# Mutating an antibody Fv against a Bacillales IDEAL domain-containing protein

Target sequence: MSLTEYNAKYEYIIRSNISDRQKALKLADLMSDMEGHLRNDIGEHRNKEAHALYKKISLLSSLL

Starting Fv, numbered sequentially along each chain: VH: EVQLVESGGGLVQPKGSLKLSCATSGFTFSDLWMHWVRQAPGKDLEWVARIDSEINGYATYYAASVKDRITISRDDSQSMLYLEMNSLRSEDTAMYYCVRGNPGSKYSYLAFWGQGTTLTVSS VL: EIQMTQTTSSLSASLGDRVTISCRASQDIEDILNWYQQQPDGAVKLLIYYASKLHSGVPSRFSGSGSGTDYSLTITNLEQEDIATYFCQQSGSYPLTFGGGTKLEIK

A model of the two together, with the target as the first chain:
């Protein structure tokens, strides 16, 4: 899954009409999938942007 | 390949102290929340402690049974997790597991477990 | 704190069988329920998370179901490697708590 696809899934989850708890569960799944792909990223630019999105999602998920 | 390797277990006298270590590899350690889970012989698994990642302020959480005697800590530069235990009691005798949870959520699932290290508190 | 109960402490079955292991929470945990396999040597791995989601690399003959306070792990087509103890665990509230385990033996 590309960084663009991860960001689209993140936006979809946040904008969904579901509880904060359900958002947190779906974001945790998304981050687990992202973590598996971060180790295989090529190019420091893509890695930095993917990691920045990961950290943003991690912080938001922890507050829900 | 995700790996978690615990060390530092052994035989300790009551009221003694011990520090367990967990060496990790195969993932970005600094991004993940980490746990310790223990199991006394013939008993249930018992969650012991959690430490959050840097972005979450390295917050720590403890089971009531061990609070004030046990300190969880981490060294992100070395990808190491620690559990320092003081004032040891016979009920602290257990296999101790280093555990990686899922990222960034209090609704954790404990995805990867080390093989464990055994602490025995002599009577 | 939320107590997790597995009333069946041990279970015997034959190769190829279907077994169901039950787990009950002392209050609604809203599907935040995980299942683990502990081998006789003590090794632990995650099987099912969030009640019904299969963890990566786990055979599809494992499945989870349930809601509210009542949850189940189902294993079909039992194999020799399934000799283990199975634990449920909730993450709806801290402290995280585990069931007492169900030891599965092959006849």
């Amino acid at each position: 899954m590309s960084l663009t696809e991860y960001n689209a899934k993140y936006e979809y989850i946040i904008r969904s009409n579901i509880s904060d708890r359900q958002k947190a569960l779906k974001l945790a799944d998304l981050m687990s999938d992202m973590e598996g792909h971060l180790r295989n990223d090529i190019g420091e630019h893509r890695n930095k942007e993917a990691h920045a999105l990961y950290k943003k999602i991690s912080l938001l998920s922890s507050l829900l | 390949e995700v790996q978690l390797v615990e060390s530092g277990g052994g035989l300790v006298q009551p009221k003694g102290s011990l520090k367990l270590s967990c060496a990790t590899s195969g993932f970005t350690f600094s991004d993940l929340w980490m746990h310790w889970v223990r199991q006394a012989p013939g008993k249930d698994l018992e969650w012991v402690a959690r430490i959050d990642s840097e972005i979450n302020g390295y917050a720590t959480y403890y089971a009531a049974s061990v609070k004030d005697r046990i300190t969880i800590s981490r060294d992100d530069s070395q990808s190491m997790l620690y559990l320092e235990m003081n004032s040891l009691r016979s009920e602290d005798t257990a296999m101790y597991y280093c555990v990686r949870g899922n990222p960034g959520s209090k609704y954790s699932y404990l995805a990867f477990w080390g093989q464990g290290t055994t602490l025995t508190v002599s009577s | 704190e939320i107590q997790m109960t597995q009333t069946t402490s041990s279970l015997s079955a034959s190769l190829g069988d279907r077994v169901t292991i039950s787990c009950r929470a002392s209050q609604d945990i809203e599907d935040i329920l995980n299942w683990y396999q502990q081998q006789p040597d003590g090794a632990v791995k995650l099987l099912i998370y969030y009640a019904s989601k299969l963890h990566s690399g786990v055979p599809s003959r494992f499945s989870g179901s349930g809601s509210g306070t009542d949850y189940s792990l189902t294993i079909t087509n039992l194999e020799q490697e399934d000799i283990a103890t199975y634990f449920c665990q909730q993450s709806g509230s801290y402290p995280l708590t585990f069931g007492g385990g169900t030891k599965l033996e092959i006849k």

All structures and binding outcomes here come from computed predictions, not from measurements.

## Heavy-chain Y107T/light-chain Y50K

Heavy-chain Tyr107 (CDR-H3) lies against target Arg21, Ala24 and Leu25, and light-chain Tyr50 (CDR-L2) also meets Leu25. Do these mutations enhance predicted binding?

No, they greatly diminish it, and the mutant cannot be placed reliably. Losing both rings probably deprives a largely nonpolar helix patch of its cover.

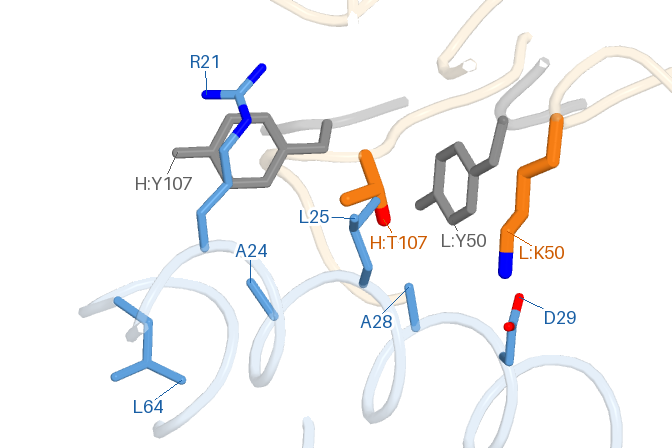
Heavy-chain Y107T and light-chain Y50K near target Arg21, Ala24 and Leu25, with old side chains gray, new ones orange and target residues blue. In every panel, a dashed line is a polar contact in that particular model; the text goes by what most predictions agree on, which may be fewer bonds.

## Light-chain I29E/Y50V

Ile29 (CDR-L1) has no lasting target contact, while Tyr50 rests on target Leu25. Does this pair tighten or loosen the modelled complex?

It loosens it, leaving the pose uncertain. Valine may be too short to replace the ring, or a charge at 29 may unsettle the loop.

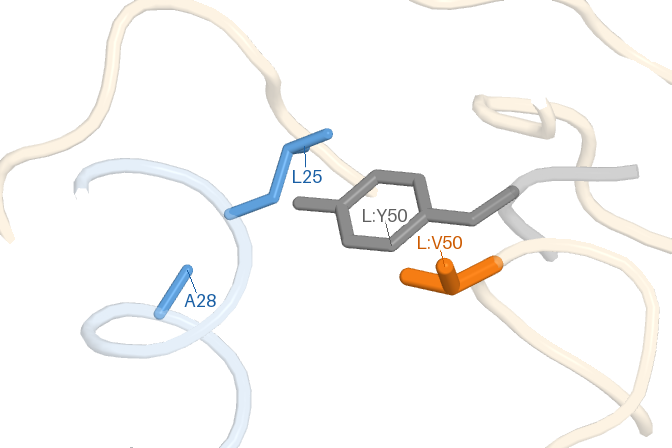
Light-chain Y50V beside target Leu25 and Ala28.

## Heavy-chain I55V/S105G

Ile55 (CDR-H2) leans on target Leu59, and Ser105 (CDR-H3) brushes target Ala24, Ala28 and Ser61. True or false: this mutant is predicted to outperform the starting design.

True, and it becomes the working design. Val55 only grazes the target and Gly105 makes no stable contact. Heavy-chain Gly104 loses its backbone hydrogen bond with target Ser62, but heavy-chain Asn56 now bonds to target Ser58, Lys106 bonds to the target Leu64 backbone, and Pro103 meets target Glu35. Smaller residues may let the loops settle differently.

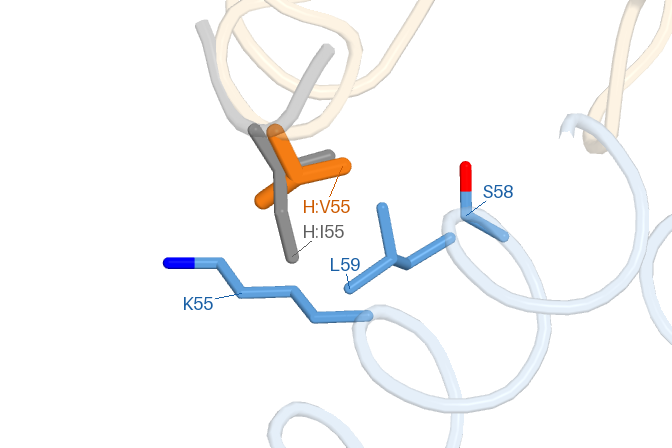
Heavy-chain I55V beside target Lys55, Ser58 and Leu59.

## Heavy-chain G104H/K106N

In CDR-H3, Gly104 skims target Met31, Ser58 and Ser61, and Lys106 hydrogen-bonds to the target Leu64 backbone. Where does the mutant rank against the working design in predicted binding?

Far below it, with no dependable pose. Histidine may not fit the glycine's space, and asparagine may fall short of the backbone.

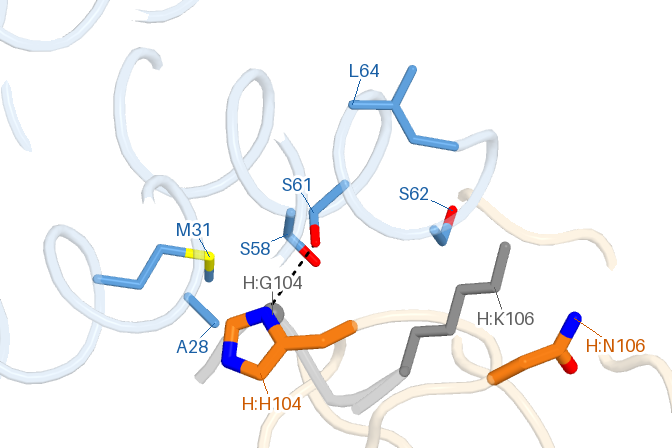
Heavy-chain G104H/K106N near target Met31, Ser58, Ser61 and Leu64.

## Heavy-chain D31Q/light-chain Y49K

Heavy-chain Asp31 (CDR-H1) hydrogen-bonds to target His51 and touches it and Tyr54. Light-chain framework Tyr49 lies against target Asp29 and bonds to it. Is this mutant a predicted improvement?

No, it is a large step backward. Gln31 keeps the His51 bond and Tyr54 contact, but Lys49 hardly reaches target Asp29 or Ser32. The missing ring is the likelier cause, and an opposite charge does not ensure a salt bridge.

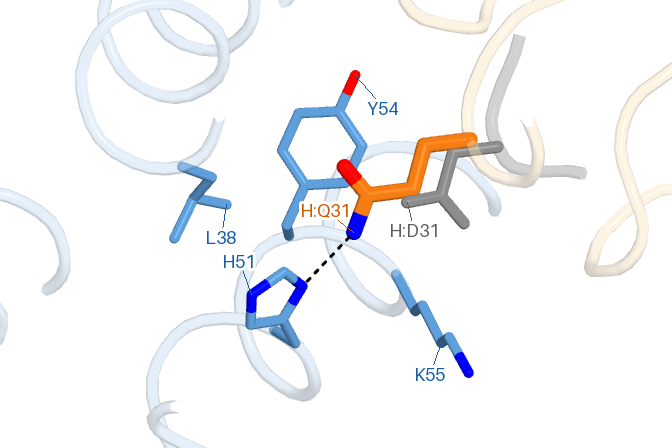
Heavy-chain D31Q beside target His51 and Tyr54.

## Heavy-chain Y107D/light-chain I29N

Heavy-chain Tyr107 covers target Arg21, Ala24 and Leu25, while light-chain Ile29 just grazes Arg21. Is modelled binding enhanced?

No, it falls sharply, and no trustworthy pose emerges. Aspartate probably suits the alanine and leucine surface poorly, and a polar residue at 29 may add to the damage.

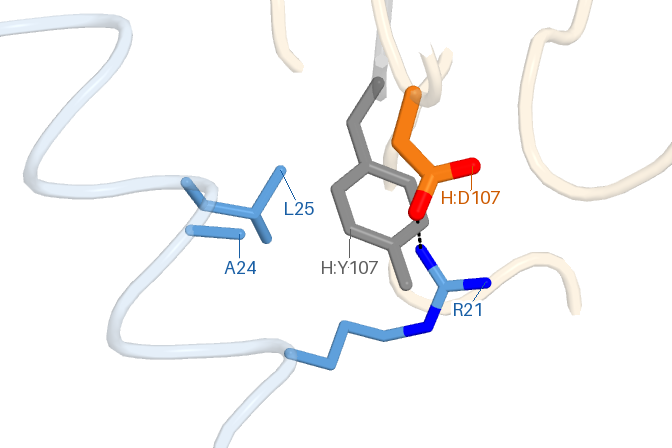
Heavy-chain Y107D beside target Arg21, Ala24 and Leu25.

## Heavy-chain S53L/V55I

In CDR-H2, Ser53 brushes target Ser58, and Val55 brushes target Lys55, Ser58 and Leu59. Does the modelled complex tighten or loosen?

It loosens. Ile55 regains its packing on Leu59 and Leu53 still only skims Ser58, but heavy-chain Asn56 loses its Ser58 bond. The extra bulk may displace the loop.

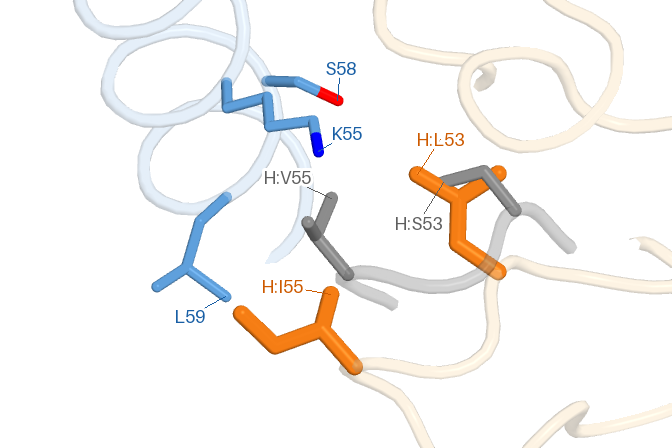
Heavy-chain S53L/V55I near target Lys55, Ser58 and Leu59.

## Heavy-chain N56K/Y107F

Asn56 (CDR-H2) hydrogen-bonds to target Ser58 and Ser62, and Tyr107 sits on target Arg21, Ala24 and Leu25. True or false: the mutant is expected to bind better than the working design.

False, the two roughly tie. Lys56 rests on Ser62 without either bond, and Phe107 keeps Ala24 and Leu25. Neither the asparagine's bonds nor the tyrosine's hydroxyl seems essential, though new contacts, including heavy-chain Val55 on target Leu59, may compensate.

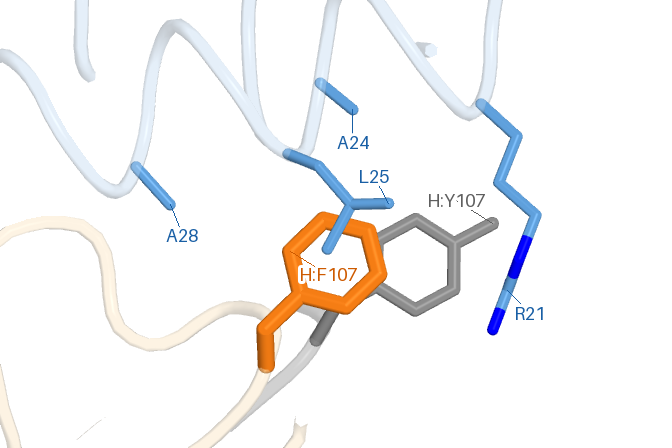
Heavy-chain Y107F beside target Arg21, Ala24 and Leu25.

## Heavy-chain K106W/light-chain I32D

Heavy-chain Lys106 bonds to the target Leu64 backbone, and light-chain Ile32 (CDR-L1) presses on target Arg21 and Leu25. How does the mutant rank in predicted binding?

Far below the working design, and in a different pose. Trp106 lies among target Glu35, Leu38, Asn40, Ala50, His51 and Tyr54, and Asp32 forms a salt bridge with target Arg46. Added bulk at 106 or charge beside Leu25 may disfavor the original fit.

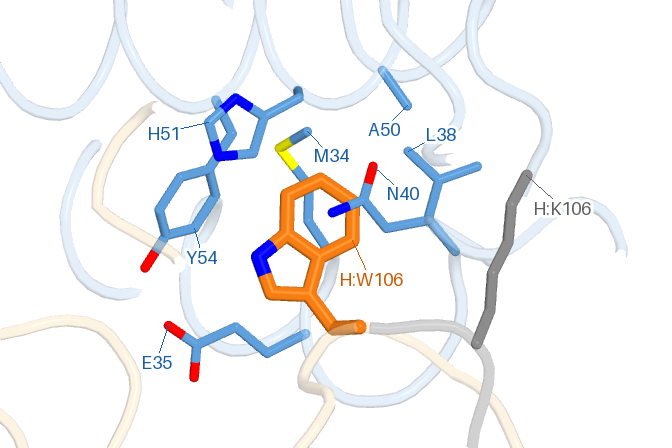
Heavy-chain K106W near target Glu35, Leu38, Asn40 and Tyr54, with the old binder laid onto the new pose.

## Heavy-chain Y109H/light-chain I32L

Heavy-chain Tyr109 (CDR-H3) hydrogen-bonds to target Ser32, and light-chain Ile32 contacts target Arg21 and Leu25. Does the prediction show an improvement?

No, the mutant is on par. Leu32 preserves both contacts, as suits a similar hydrophobic side chain. His109 loses the Ser32 bond, which therefore looks dispensable.

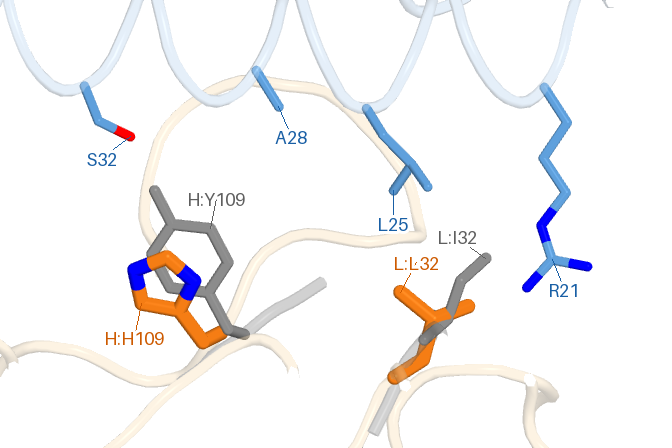
Light-chain I32L and heavy-chain Y109H near target Arg21, Leu25 and Ser32.

## Heavy-chain R100Q/light-chain E30D

Heavy-chain Arg100 (CDR-H3) forms a salt bridge with target Glu35, despite the like charge of target Arg39 nearby. Light-chain Glu30 (CDR-L1) forms one with target Arg21. Is predicted binding enhanced?

No, it is much diminished. Asp30 keeps its bridge, whereas Gln100 offers Glu35 only a hydrogen bond, and heavy-chain Asp31 loses target His51. The missing positive charge is the likelier culprit.

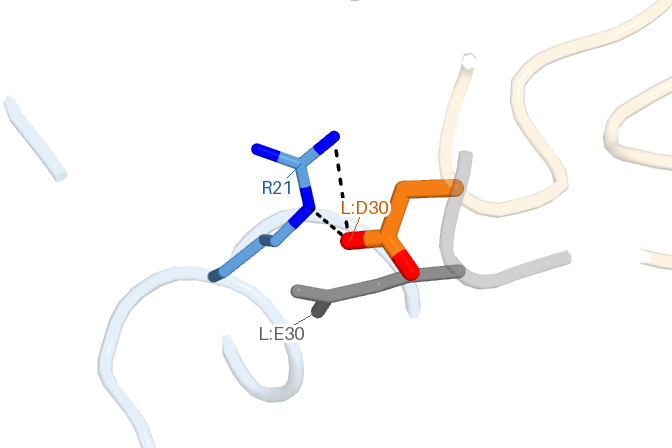
Light-chain E30D beside target Arg21.

## Heavy-chain T28H/Y109L

Thr28 (CDR-H1) grazes target His51, and Tyr109 bonds to target Ser32. Do the mutations tighten or loosen the computed complex?

They loosen it greatly, leaving no credible pose. The lost bond is a poor explanation, since His109 also lacked it. Position 109 may need a flat ring, or His28 may crowd the interface.

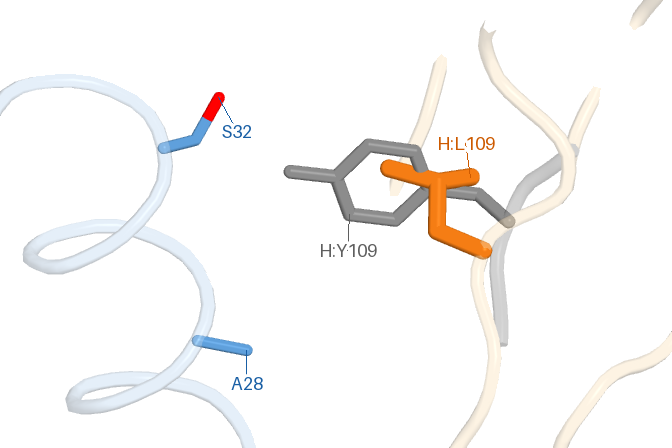
Heavy-chain Y109L near target Ala28 and Ser32, with the mutant laid onto the earlier design's pose.

## Heavy-chain S108A/A111E

Neither CDR-H3 residue holds a lasting contact with the target. True or false: the mutant is predicted to outperform the working design.

True, by a wide margin, and it becomes the working design. Neither new residue engages the target, and only a backbone hydrogen bond from heavy-chain Asp31 to target Tyr54 is gained. The contacts do not explain so large a change; loop shape may be responsible.

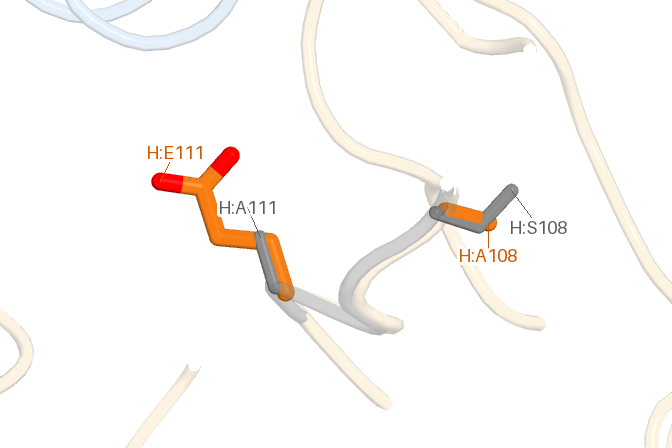
Heavy-chain S108A/A111E, with no target residue close enough to be drawn.

## Heavy-chain D52R/light-chain I29V

Heavy-chain Asp52 (CDR-H2) has no regular target partner, and light-chain Ile29 brushes target Arg21. Where does predicted binding place this mutant?

Level with the working design. Arg52 only skims target Ser62, and Val29 makes no stable contact. Unlike glutamate or asparagine, valine keeps position 29 hydrophobic, which may preserve the loop.

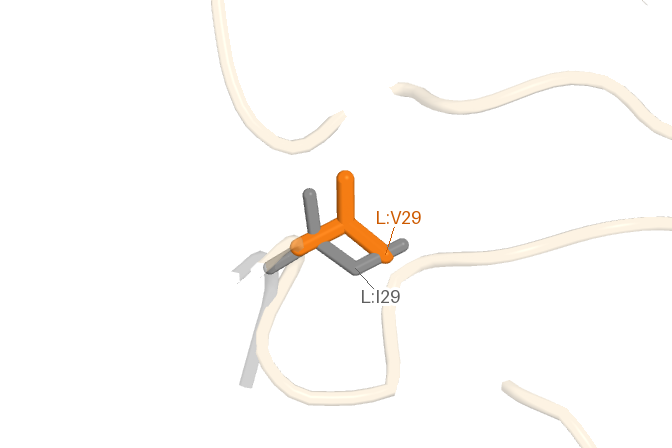
Light-chain I29V, with no target residue close enough to be drawn.

## Heavy-chain F27P/light-chain K53R

Heavy-chain Phe27 (CDR-H1) rests on target Arg39. Light-chain Lys53 (CDR-L2) lies against target Asp29 in a salt bridge. Is this a predicted improvement?

No, it is a step backward. Arg53 keeps the bridge without the packing. Pro27 hardly touches Arg39, heavy-chain Val2 loses it, and the heavy-chain Asp31 backbone bond disappears. Proline may both remove a useful ring and distort CDR-H1.

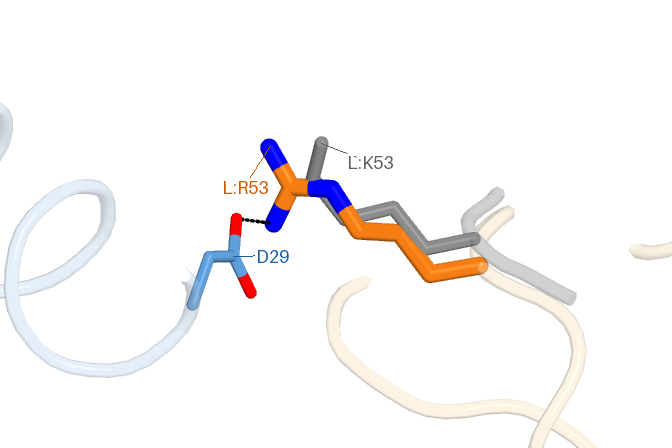
Light-chain K53R beside target Asp29.

## Heavy-chain L32A/E111S

Leu32 (CDR-H1) lightly touches target Glu35 and Tyr54, while Glu111 has no lasting target contact. Is modelled binding enhanced?

No, it is diminished. Neither replacement engages the target. Heavy-chain Val2 loses target Arg39, and heavy-chain Asp31 loses its backbone bond to Tyr54. Either original residue may help position the loops.

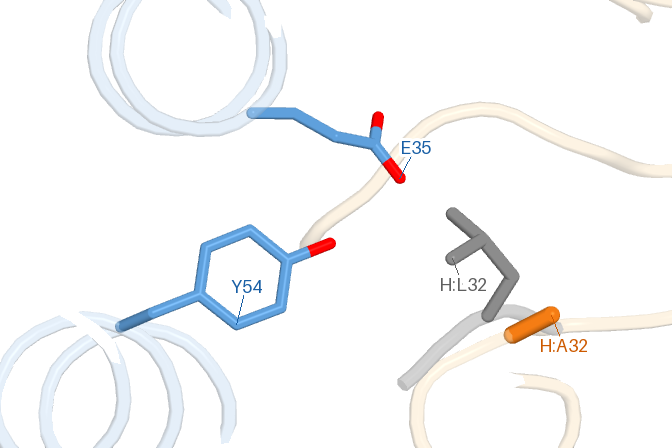
Heavy-chain L32A near target Glu35 and Tyr54.

## Heavy-chain D31L/Y107P

Asp31 touches and hydrogen-bonds to target His51 and Tyr54, and Tyr107 covers target Arg21, Ala24 and Leu25. Does the modelled complex tighten or loosen?

Neither; it is about unchanged. Leu31 gives up His51 but keeps the backbone bond to Tyr54, packing against it and target Lys55. Pro107 still meets Ala24 and Leu25, suggesting that nonpolar cover matters more here than aromaticity.

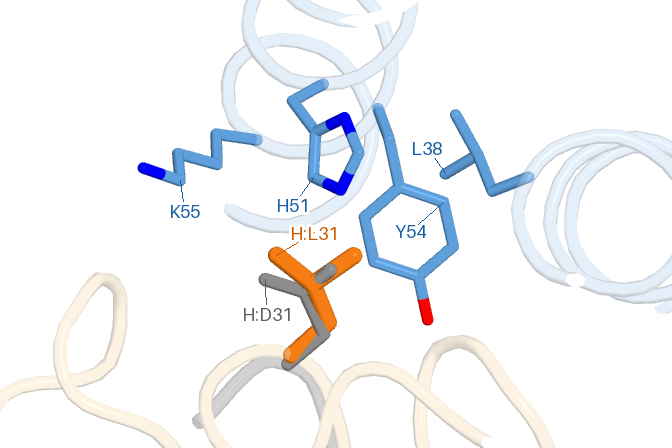
Heavy-chain D31L beside target His51, Tyr54 and Lys55.

## What this target wants from a binder

The best design carries heavy-chain I55V/S105G/S108A/A111E and is predicted to bind far better than the start, with a confidently modelled interface.

Final sequence: VH: EVQLVESGGGLVQPKGSLKLSCATSGFTFSDLWMHWVRQAPGKDLEWVARIDSEVNGYATYYAASVKDRITISRDDSQSMLYLEMNSLRSEDTAMYYCVRGNPGGKYAYLEFWGQGTTLTVSS VL: EIQMTQTTSSLSASLGDRVTISCRASQDIEDILNWYQQQPDGAVKLLIYYASKLHSGVPSRFSGSGSGTDYSLTITNLEQEDIATYFCQQSGSYPLTFGGGTKLEIK

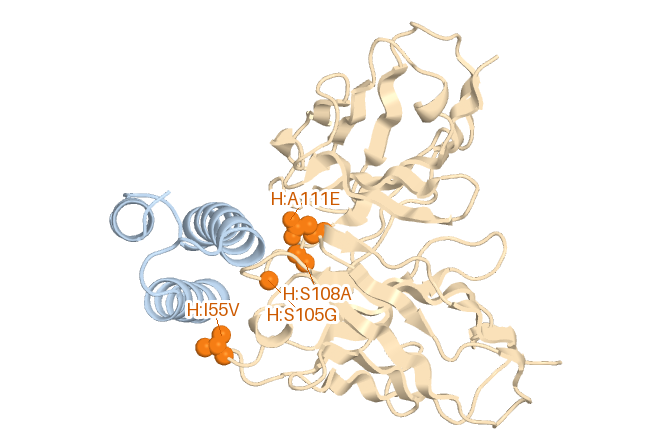
The final complex, with the target pale blue, the binder pale orange and side chains that differ from the start shown as orange spheres.

Because the mutations came in pairs, preferences at single positions are inferences. The predictions favor nonpolar cover over target Ala24 and Leu25: tyrosine, phenylalanine or proline at heavy-chain 107, isoleucine or leucine at light-chain 32, and tyrosine at light-chain 50. They also favor complementary charges, with heavy-chain Arg100 at target Glu35, an acid at light-chain 30 facing target Arg21, and light-chain Lys53 joining Tyr49 at target Asp29.

In the heavy chain, the favored design keeps Phe27 on target Arg39, Trp33 on target Ser62, Pro103 against target Met31 and Tyr54, and Lys106 at the target Leu64 backbone. Positions 31 and 56 appear more tolerant. Small residues at 55 and 105, and Ala108 with Glu111, seem to help indirectly.

The predictions argue against small polar residues at heavy-chain 107, polar ones at light-chain 29, replacing the light-chain tyrosines 49 and 50, neutralizing heavy-chain Arg100, and adding bulk at heavy-chain 53, 104 or 106.